The binder covers a strand-rich surface of a bacteriophage protein from Bradyrhizobium, where nonpolar side chains lie among charged ones. All structures and binding effects described here are computational predictions, not experimental measurements.

Target sequence: MKSDIFTPGHVPISGIVRKLALAAAGTVVVPQGASVVAVYVRSKNANAVTGGIKVGTTLGGTDVLAAGAVAGSALATFFLTNGFPSAVGDRTLYIDAVTAWNSASLDIAVEYVVLV

Starting binder, an 83-residue helical minibinder: SAEIKYFIFVAIKMIASGASQEEKNDLLREVKKYVRENFEKVKKQLEKDEEKFYEFLREGLDSAEGKAFRILYMYILFELDDN

Modelled complex:
């Protein structure tokens, strides 16, 4: 098996934070200076999140992801073009359903890049 | 391998907004099958590629192949977490 489609090089620090089986509002923390570049979602049951998910830098906020549609038993990926770095420390990101969780259960990964 | 190339092709369609819900579900099913049938091989490959994954994210952020690799890597990682 070869997965050699990328050329290695020197890049800013990047990382991933994950929340597994999220079924209600939750949080993840990204380090100081992180820009969120993607959100990856795998739905673990047949229930769709009503209105999709939102991700914000404040409780109930949508500035990272406003409405990410997530069908039951499906994959969803959201590539983001906005950076939201914090100069003063680690940053909590708030994840919630826009309307209702509808008994959904999601594995969520938030990908970030830190520029040094 | 032919399996990895197919997975990348489907992921590229997803990025281009051309993938149907059925195609996305097929990707999940095929990744799950591939990981199950090749668990130790896949686990070793991800461990070997972890540093490359992080380095490639920034270099490949805007390319279709870079995005496809990140999608594939993350969904394989989710599947390994289930086991």
């Amino acid at each position: 098996m070869k997965s050699d489609i990328f050329t290695p090089g020197h890049v800013p620090i990047s990382g991933i934070v994950r929340k597994l089986a999220l079924a209600a509002a939750g949080t993840v923390v990204v380090p100081q200076g992180a820009s969120v570049v993607a959100v990856y979602v795998r739905s673990k049951n047949a229930n769709a999140v009503t209105g999709g998910i939102k991700v914000g830098t404040t409780l109930g906020g949508t500035d990272v992801l406003a409405a990410g549609a997530v069908a039951g038993s499906a994959l969803a990926t959201f590539f983001l073009t906005n950076g939201f770095p914090s100069a003063v420390g680690d940053r909590t990101l708030y994840i919630d359903a826009v309307t209702a969780w509808n008994s959904a259960s999601l594995d969520i990964a938030v990908e970030y890049v830190v520029l040094v | 391998s032919a399996e990895i190339k197919y997975f990348i092709f489907v992921a590229i369609k997803m990025i281009a907004s051309g993938a149907s819900q059925e195609e996305k579900n097929d990707l999940l099913r095929e990744v799950k099958k591939y990981v199950r049938e090749n668990f130790e091989k896949v686990k070793k490959q991800l461990e070997k590629d972890e540093e490359k994954f992080y380095e490639f994210l920034r270099e490949g952020l805007d390319s279709a192949e870079g995005k496809a690799f990140r999608i594939l890597y993350m969904y394989i990682l989710f599947e390994l977490d289930d086991n």

The target presents the hydrophobic Ile16, Leu20, Leu75 and Phe79, the basic Arg18, Arg42 and Lys44, and the acidic Asp107 and Glu111. Binder helix 4 supplies most of the starting interface. Each mutant is built on and compared with the baseline, the best design up to that point. Mutations always refer to the binder.

## Mutant 1: R58K+Y75D

Binder Arg58 lies against target Val11, Pro12 and Ile13, while binder Tyr75 touches target Leu75 and hydrogen-bonds to Thr77 and the Val41 and Ala76 backbone. In short, R58K+Y75D likely worsens binding. No reliable complex is modelled. Aspartate may be too short and charged to replace the ring, although R58K could also contribute.

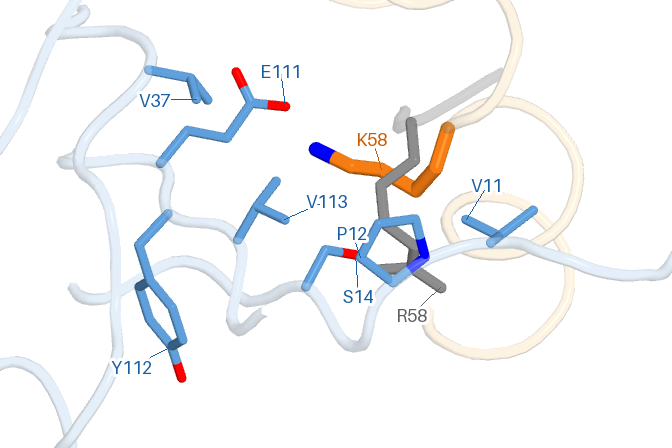
R58K near target Val11, Pro12 and Ser14, with the old side chain gray, the new one orange and target residues blue. Dashes in these pictures mark polar contacts in a single prediction; the text goes by what most predictions agree on, which may be fewer bonds.

## Mutant 2: F56A+R58K+E59K

Of these binder residues, only Arg58 consistently touches the target, at Val11 to Ile13. The effect on binding is a probable impairment. The binder's placement becomes uncertain. R58K recurs, but losing the bulk of Phe56 might equally unsettle helix 3.

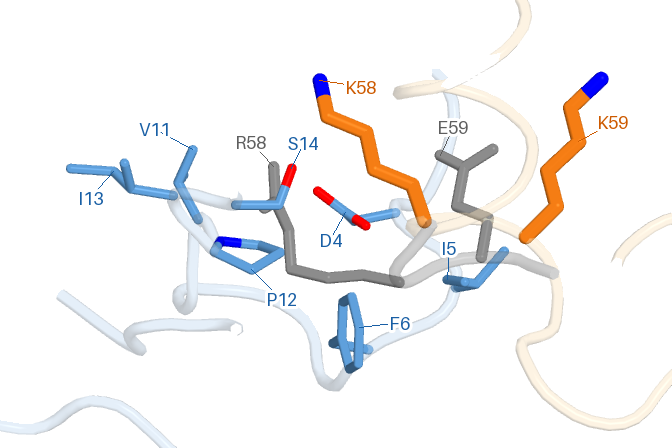
R58K and E59K near target Val11, Pro12 and Ile13.

## Mutant 3: K41S+F53R+Y54H

In binder helix 3, Lys41 makes no lasting contact, Phe53 rests on target Ile16, and Tyr54 covers target Ser14 to Ile16, its backbone hydrogen-bonding to Ser14. Predicted binding improves greatly, and this mutant becomes the baseline.

The binder shifts. Its Arg53 still touches target Ile16 and adds a salt bridge to Glu111, its His54 hydrogen-bonds to Ser14, and its Tyr73 reaches Ile16. Arginine plausibly suits this spot by offering a nonpolar stem and a charged tip, though no mutation is tested alone.

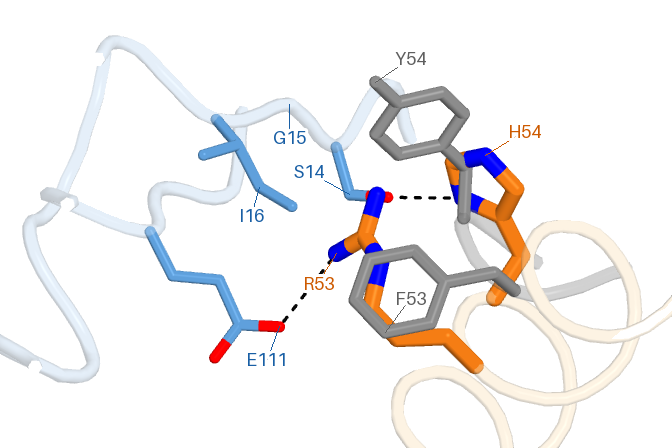
Y54H and F53R with target Ser14, Gly15, Ile16 and Glu111.

## Mutant 4: R70F+Y75T

Binder Arg70 forms a salt bridge with target Glu111, hydrogen-bonds to Tyr40 and leans on Phe79; binder Tyr75 now touches only target Leu75. On evaluation, the mutant is predicted to bind much more weakly than the baseline. No dependable pose emerges. Phenylalanine cannot pair with a carboxylate and threonine has little reach, so either may be responsible.

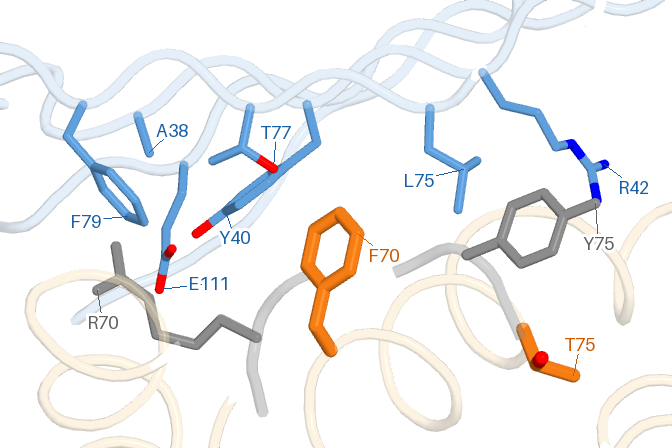
R70F and Y75T with target Tyr40, Leu75, Phe79 and Glu111.

## Mutant 5: F39L+D49L

Neither Phe39 nor Asp49, in binder helix 3, has a stable target contact. The F39L+D49L mutant is a stronger predicted binder and is carried forward. The leucines also stay off the target, but binder Arg53 gains a hydrogen bond to target Ser14, and binder His54 reaches target Ile13. The benefit is presumably indirect, perhaps through how the helix sits.

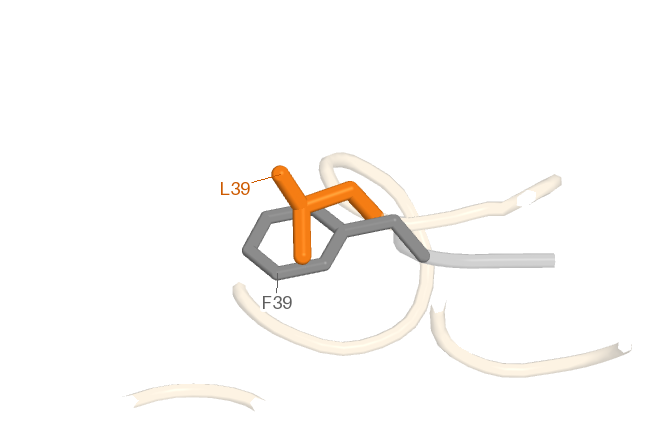
F39L, with no target residue close enough to be drawn.

## Mutant 6: E50M+M74F+D81N

Binder Glu50 is clear of the target, Met74 nestles against target Ile16, Tyr40 and Ala109, and Asp81 pairs with target Arg18 beside Leu20. Assessed against the target, the mutant is expected to bind far less strongly.

Binder Asn81 loses the salt bridge and only grazes target Leu20. Binder Phe74 keeps the methionine's partners and adds target Glu111, but binder Arg53 leaves target Ser14 and Ile16. Both the missing charge and crowding by the rigid ring are plausible causes.

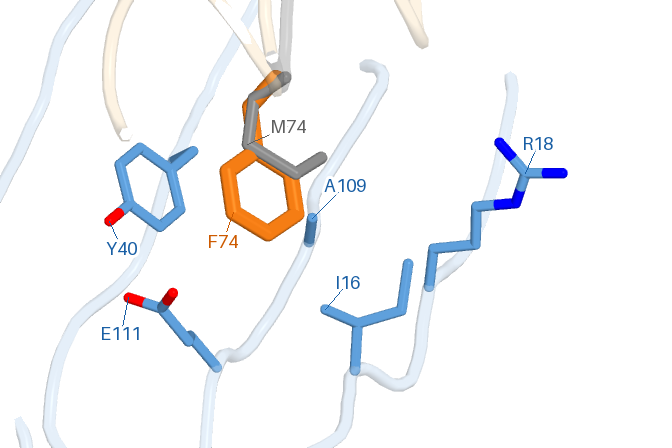
M74F with target Ile16, Tyr40, Ala109 and Glu111.

## Mutant 7: L57Y+I71Q+Y75N

Binder Leu57 touches target Val113, binder Ile71 covers target Thr77 and Phe79, and binder Tyr75 meets target Leu75. The short answer is likely worse binding.

Binder Tyr57 adds hydrogen bonds to target Ser14 and Glu111. Binder Gln71 hydrogen-bonds to target Thr77 but loses Phe79, while binder Asn75 stays on target Leu75. The new polar contacts may not repay the reduced hydrophobic cover.

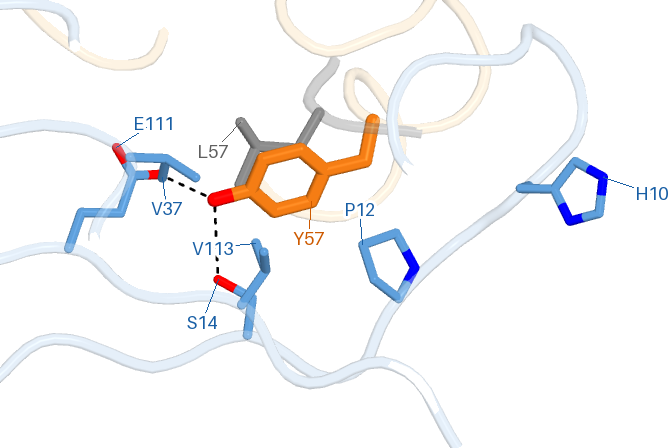
L57Y with target Pro12, Ser14, Glu111 and Val113.

## Mutant 8: Q21E+K24I

Gln21 and Lys24, in binder helix 2, make no persistent target contact. Q21E+K24I is a probable improvement and becomes the baseline.

Binder Glu21 settles on target Ala76, and binder Asn25 now touches target Ala74 and hydrogen-bonds to the Leu75 backbone. Binder Ile24 remains off the target, and binder Phe78 leaves target Tyr40. Closer seating of helix 2 may explain the gain.

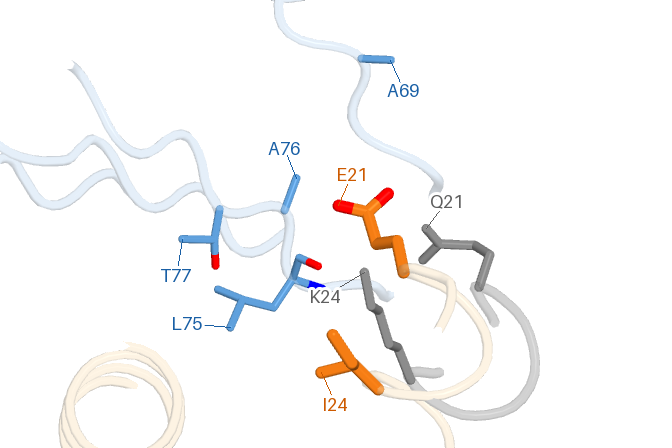
Q21E and K24I near target Leu75, Ala76 and Thr77, with the old binder laid onto the new pose.

## Mutant 9: E30D+E37N+E59K

None of these binder glutamates engages the target. Computed binding holds about steady, and the baseline is retained. The replacements make no contacts either, suggesting tolerant positions and making E59K a less likely cause of the loss in mutant 2.

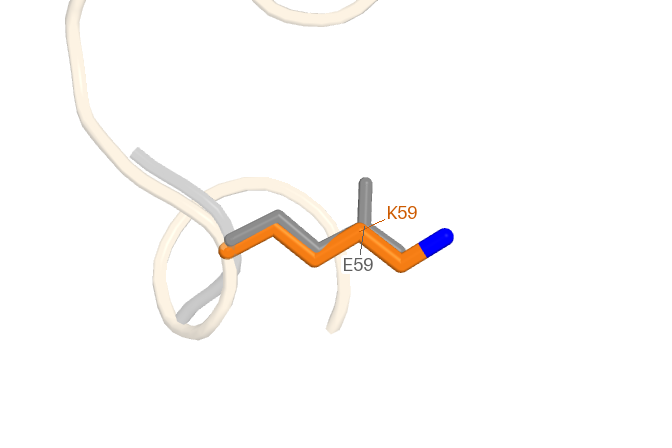
E59K, with no target residue near enough to show.

## Mutant 10: E21Q+L28I+R70Y

Binder Glu21 and Leu28 touch target Ala76 and Leu75, respectively, and binder Arg70 contacts target Phe79 and pairs with Glu111. This mutant is modelled as binding far more weakly. Its pose cannot be assigned with confidence. As in mutant 4, an aromatic ring removes the charge at binder position 70, but the helix 2 mutations may matter too.

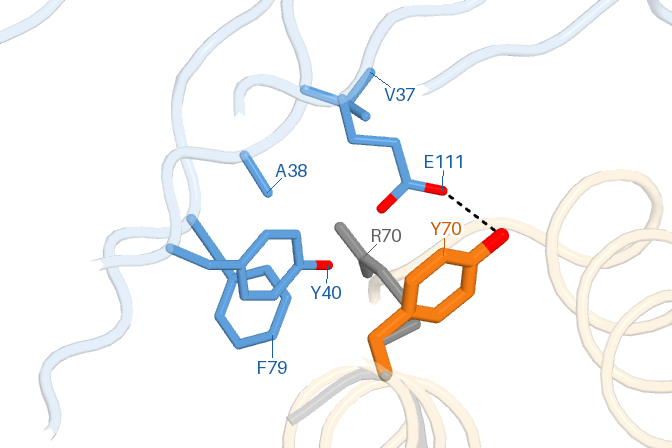
R70Y with target Tyr40, Phe79 and Glu111.

## Mutant 11: L28M+D82F

Binder Leu28 rests on target Leu75, while binder Asp82 forms salt bridges with target Arg42 and Lys44 despite the nearby acidic Asp107. L28M+D82F is a much weaker predicted binder than the baseline.

Binder Phe82 merely brushes the basic residues. Binder Met28 keeps target Leu75, but binder Glu21 and Asn25 disengage. Binder Tyr75 regains hydrogen bonds to target Ala76 and Thr77, which apparently cannot offset the lost salt bridges and helix 2 contacts.

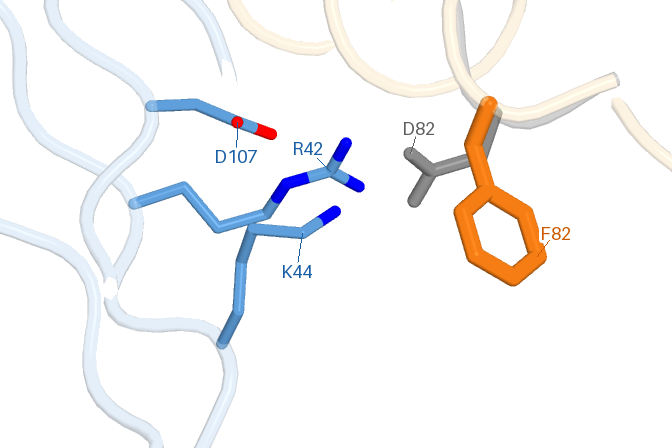
D82F with target Arg42, Lys44 and Asp107.

## Mutant 12: I15V+H54E+L61R

Binder Ile15 has no target partner, His54 touches target Ile13 and hydrogen-bonds to Ser14, and the loop residue Leu61 lies on target Val37. Binding to the target is predicted to be stronger, so these mutations are kept. Binder Val15 makes no contact, Glu54 scarcely reaches target Ser14, and Arg61 stays on target Val37. The contacts do not explain the gain.

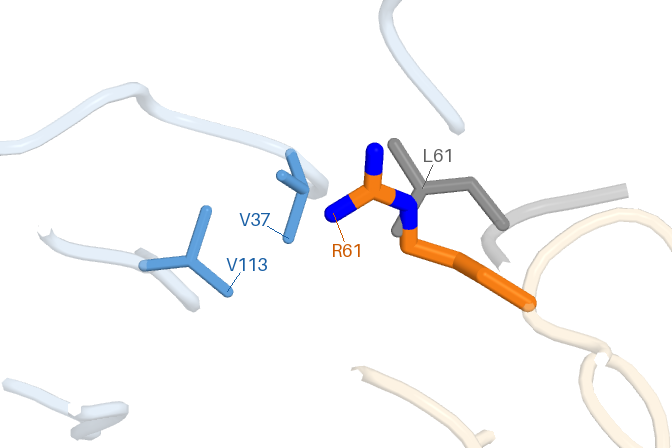
L61R with target Val37 and Val113.

## Mutant 13: K67R+D81E

Binder Lys67 lies on target Phe79, and binder Asp81 pairs with target Arg18 and touches Leu20. In brief, there is likely no change in binding, and the baseline stands. Binder Arg67 and Glu81 preserve these interactions, suggesting that both positions tolerate a different side chain of the same charge.

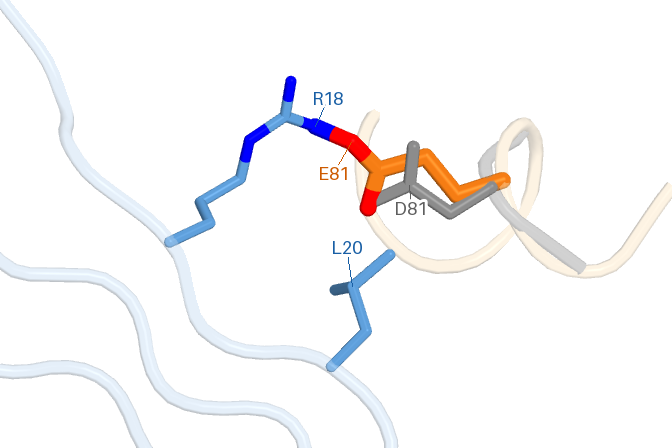
D81E with target Arg18 and Leu20.

## Mutant 14: E21R+E54Q+L77Y

Binder Glu21 touches target Ala76, binder Glu54 skims target Ser14, and binder Leu77 lies along target Arg18. The probable effect is a large impairment.

Binder Gln54 sits against target Ser14 and binder Tyr77 extends to target Ile16, but binder Arg21 and Asn25 lose hold of the target. Release of helix 2 may outweigh the added packing.

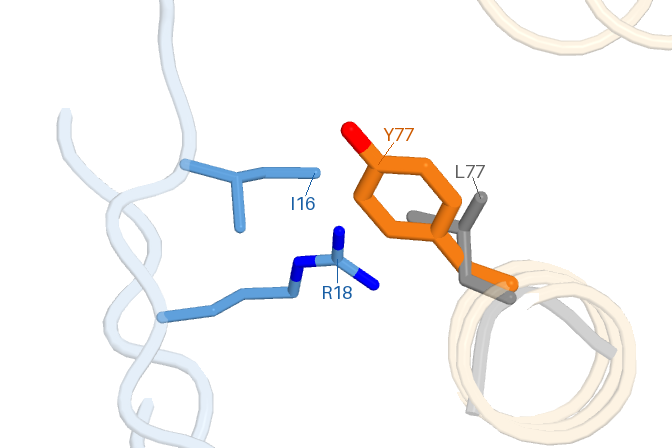
L77Y with target Ile16 and Arg18.

## Mutant 15: E21W+N25Y+F78M

Binder Glu21 and Asn25 hold target Ala74 to Ala76. Binder Phe78 sits among target Leu20, Arg42, Leu75 and Asp107 to Ala109, with a backbone hydrogen bond to Arg42. Predicted binding deteriorates sharply.

Binder Trp21 finds no partner, and Tyr25 loses the hydrogen bond to the target backbone. Binder Met78 retains only target Arg42 and Asp107. Methionine probably underfills the ring's site, while the large aromatics may keep helix 2 away.

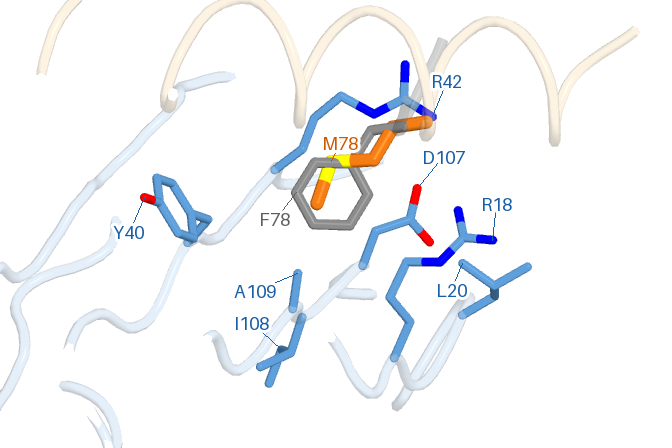
F78M with target Leu20, Arg42, Asp107 and Ala109.

## Mutant 16: E21Y+R70I+D82E

Binder Glu21 meets target Ala76, binder Arg70 touches target Phe79 and pairs with Glu111, and binder Asp82 pairs with target Arg42 and Lys44. Once evaluated, this mutant is expected to bind much more weakly.

Binder Glu82 conserves its salt bridges. Binder Ile70 touches target Tyr40 and Phe79 but cannot pair with Glu111, which binder Arg61 takes up instead. Binder Tyr21 and Asn25 lose their grip on target Ala74 to Ala76, leaving E21Y and R70I the likelier causes.

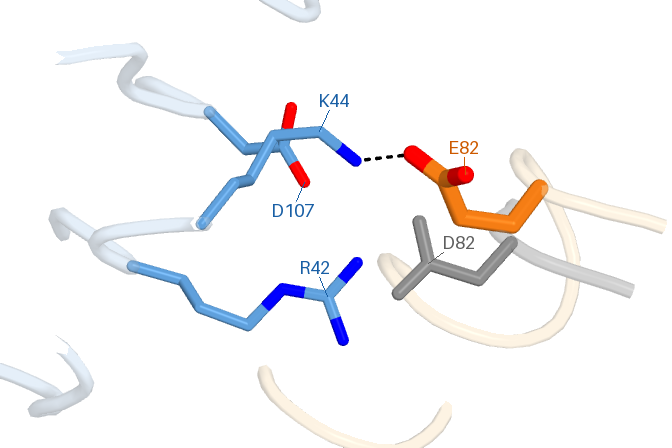
D82E with target Arg42, Lys44 and Asp107.

## Mutant 17: R58W+F78W

Binder Arg58 touches target Pro12, and binder Phe78 fills the site between target Leu20, Arg42, Leu75 and Ala109. R58W+F78W is a far weaker binder in the predictions.

Binder Trp58 adds target His10. Binder Trp78 gains target Tyr40 and Val41 but loses Leu20, Leu75, Ile108, Ala109 and the hydrogen bond to Arg42. Binder Glu21 and Asn25 also detach. The larger ring may fit poorly, although R58W is not excluded.

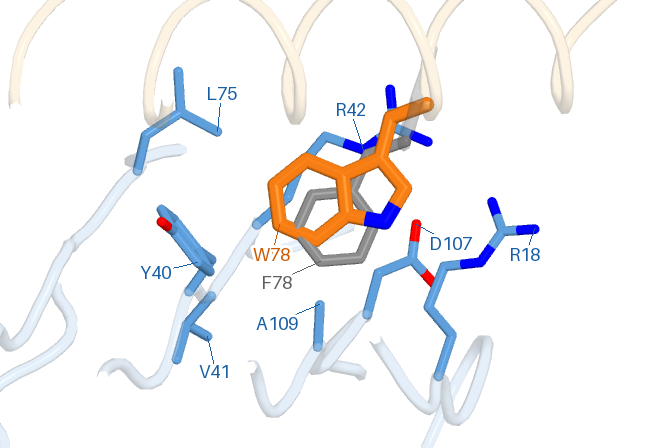
F78W with target Tyr40, Val41, Arg42 and Asp107.

## Mutant 18: R53K+R61S+F78H

Binder Arg53 engages target Ser14, Ile16 and Glu111, binder Arg61 touches target Val37, and binder Phe78 occupies its site beside target Leu20 and Arg42. Binding to the target is computed to be much weaker. No trustworthy pose results. Histidine may be too polar for the phenylalanine site, and lysine offers fewer hydrogen-bonding options than arginine.

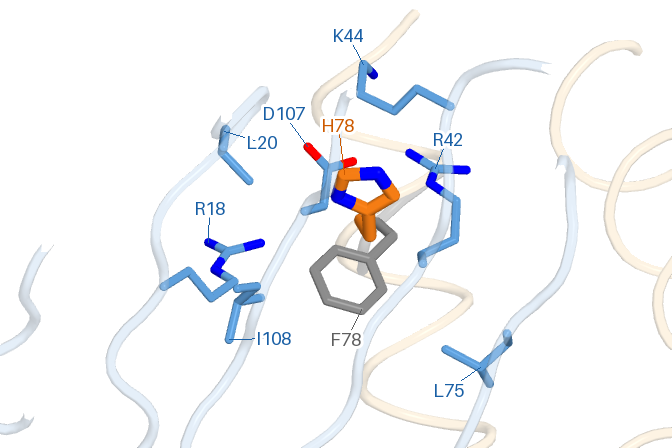
F78H with target Leu20, Arg42 and Asp107, the mutant laid onto the earlier design's pose.

## Final design and target preferences

The best design is mutant 12, which carries I15V, Q21E, K24I, F39L, K41S, D49L, F53R, Y54E and L61R. Its interface is modelled with confidence, and it is predicted to bind far better than the starting design.

Final sequence: SAEIKYFIFVAIKMVASGASEEEINDLLREVKKYVRENLESVKKQLEKLEEKREEFLREGRDSAEGKAFRILYMYILFELDDN

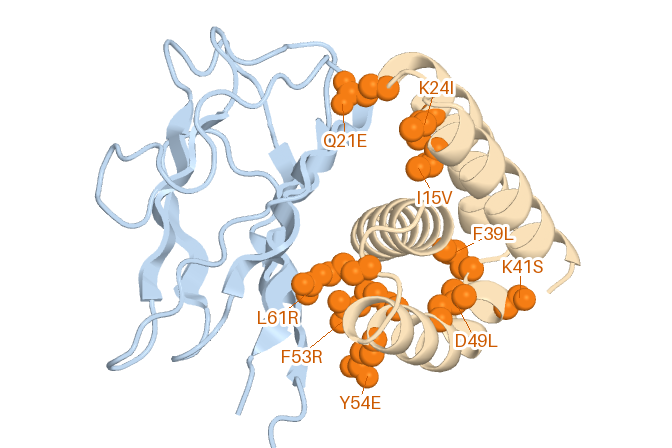
The final complex, with the target pale blue, the binder pale orange and side chains that differ from the start as orange spheres.

Because every mutant combines mutations, preferences at single positions are inferences. The predictions favor a hydrophobic face on binder helix 4: Ile71 on target Phe79, Met74 on target Ile16 and Tyr40, Tyr75 on target Leu75, and phenylalanine at position 78, where smaller, larger and more polar replacements all accompany large predicted losses.

Around this face they favor complementary charge, with arginines at binder positions 53 and 70 facing target Glu111 and acids at 79, 81 and 82 facing target Arg18, Arg42 and Lys44. Either aspartate or glutamate appears to serve at 81. They also favor binder Glu21, Asn25 and Leu28 seated against target Ala74 to Ala76.

The predictions argue against neutralizing binder positions 70, 81 or 82, placing small polar residues at 75, or putting bulky ones at 21 and 25. Added contacts appear to be worth little when they cost a salt bridge or the seating of helix 2.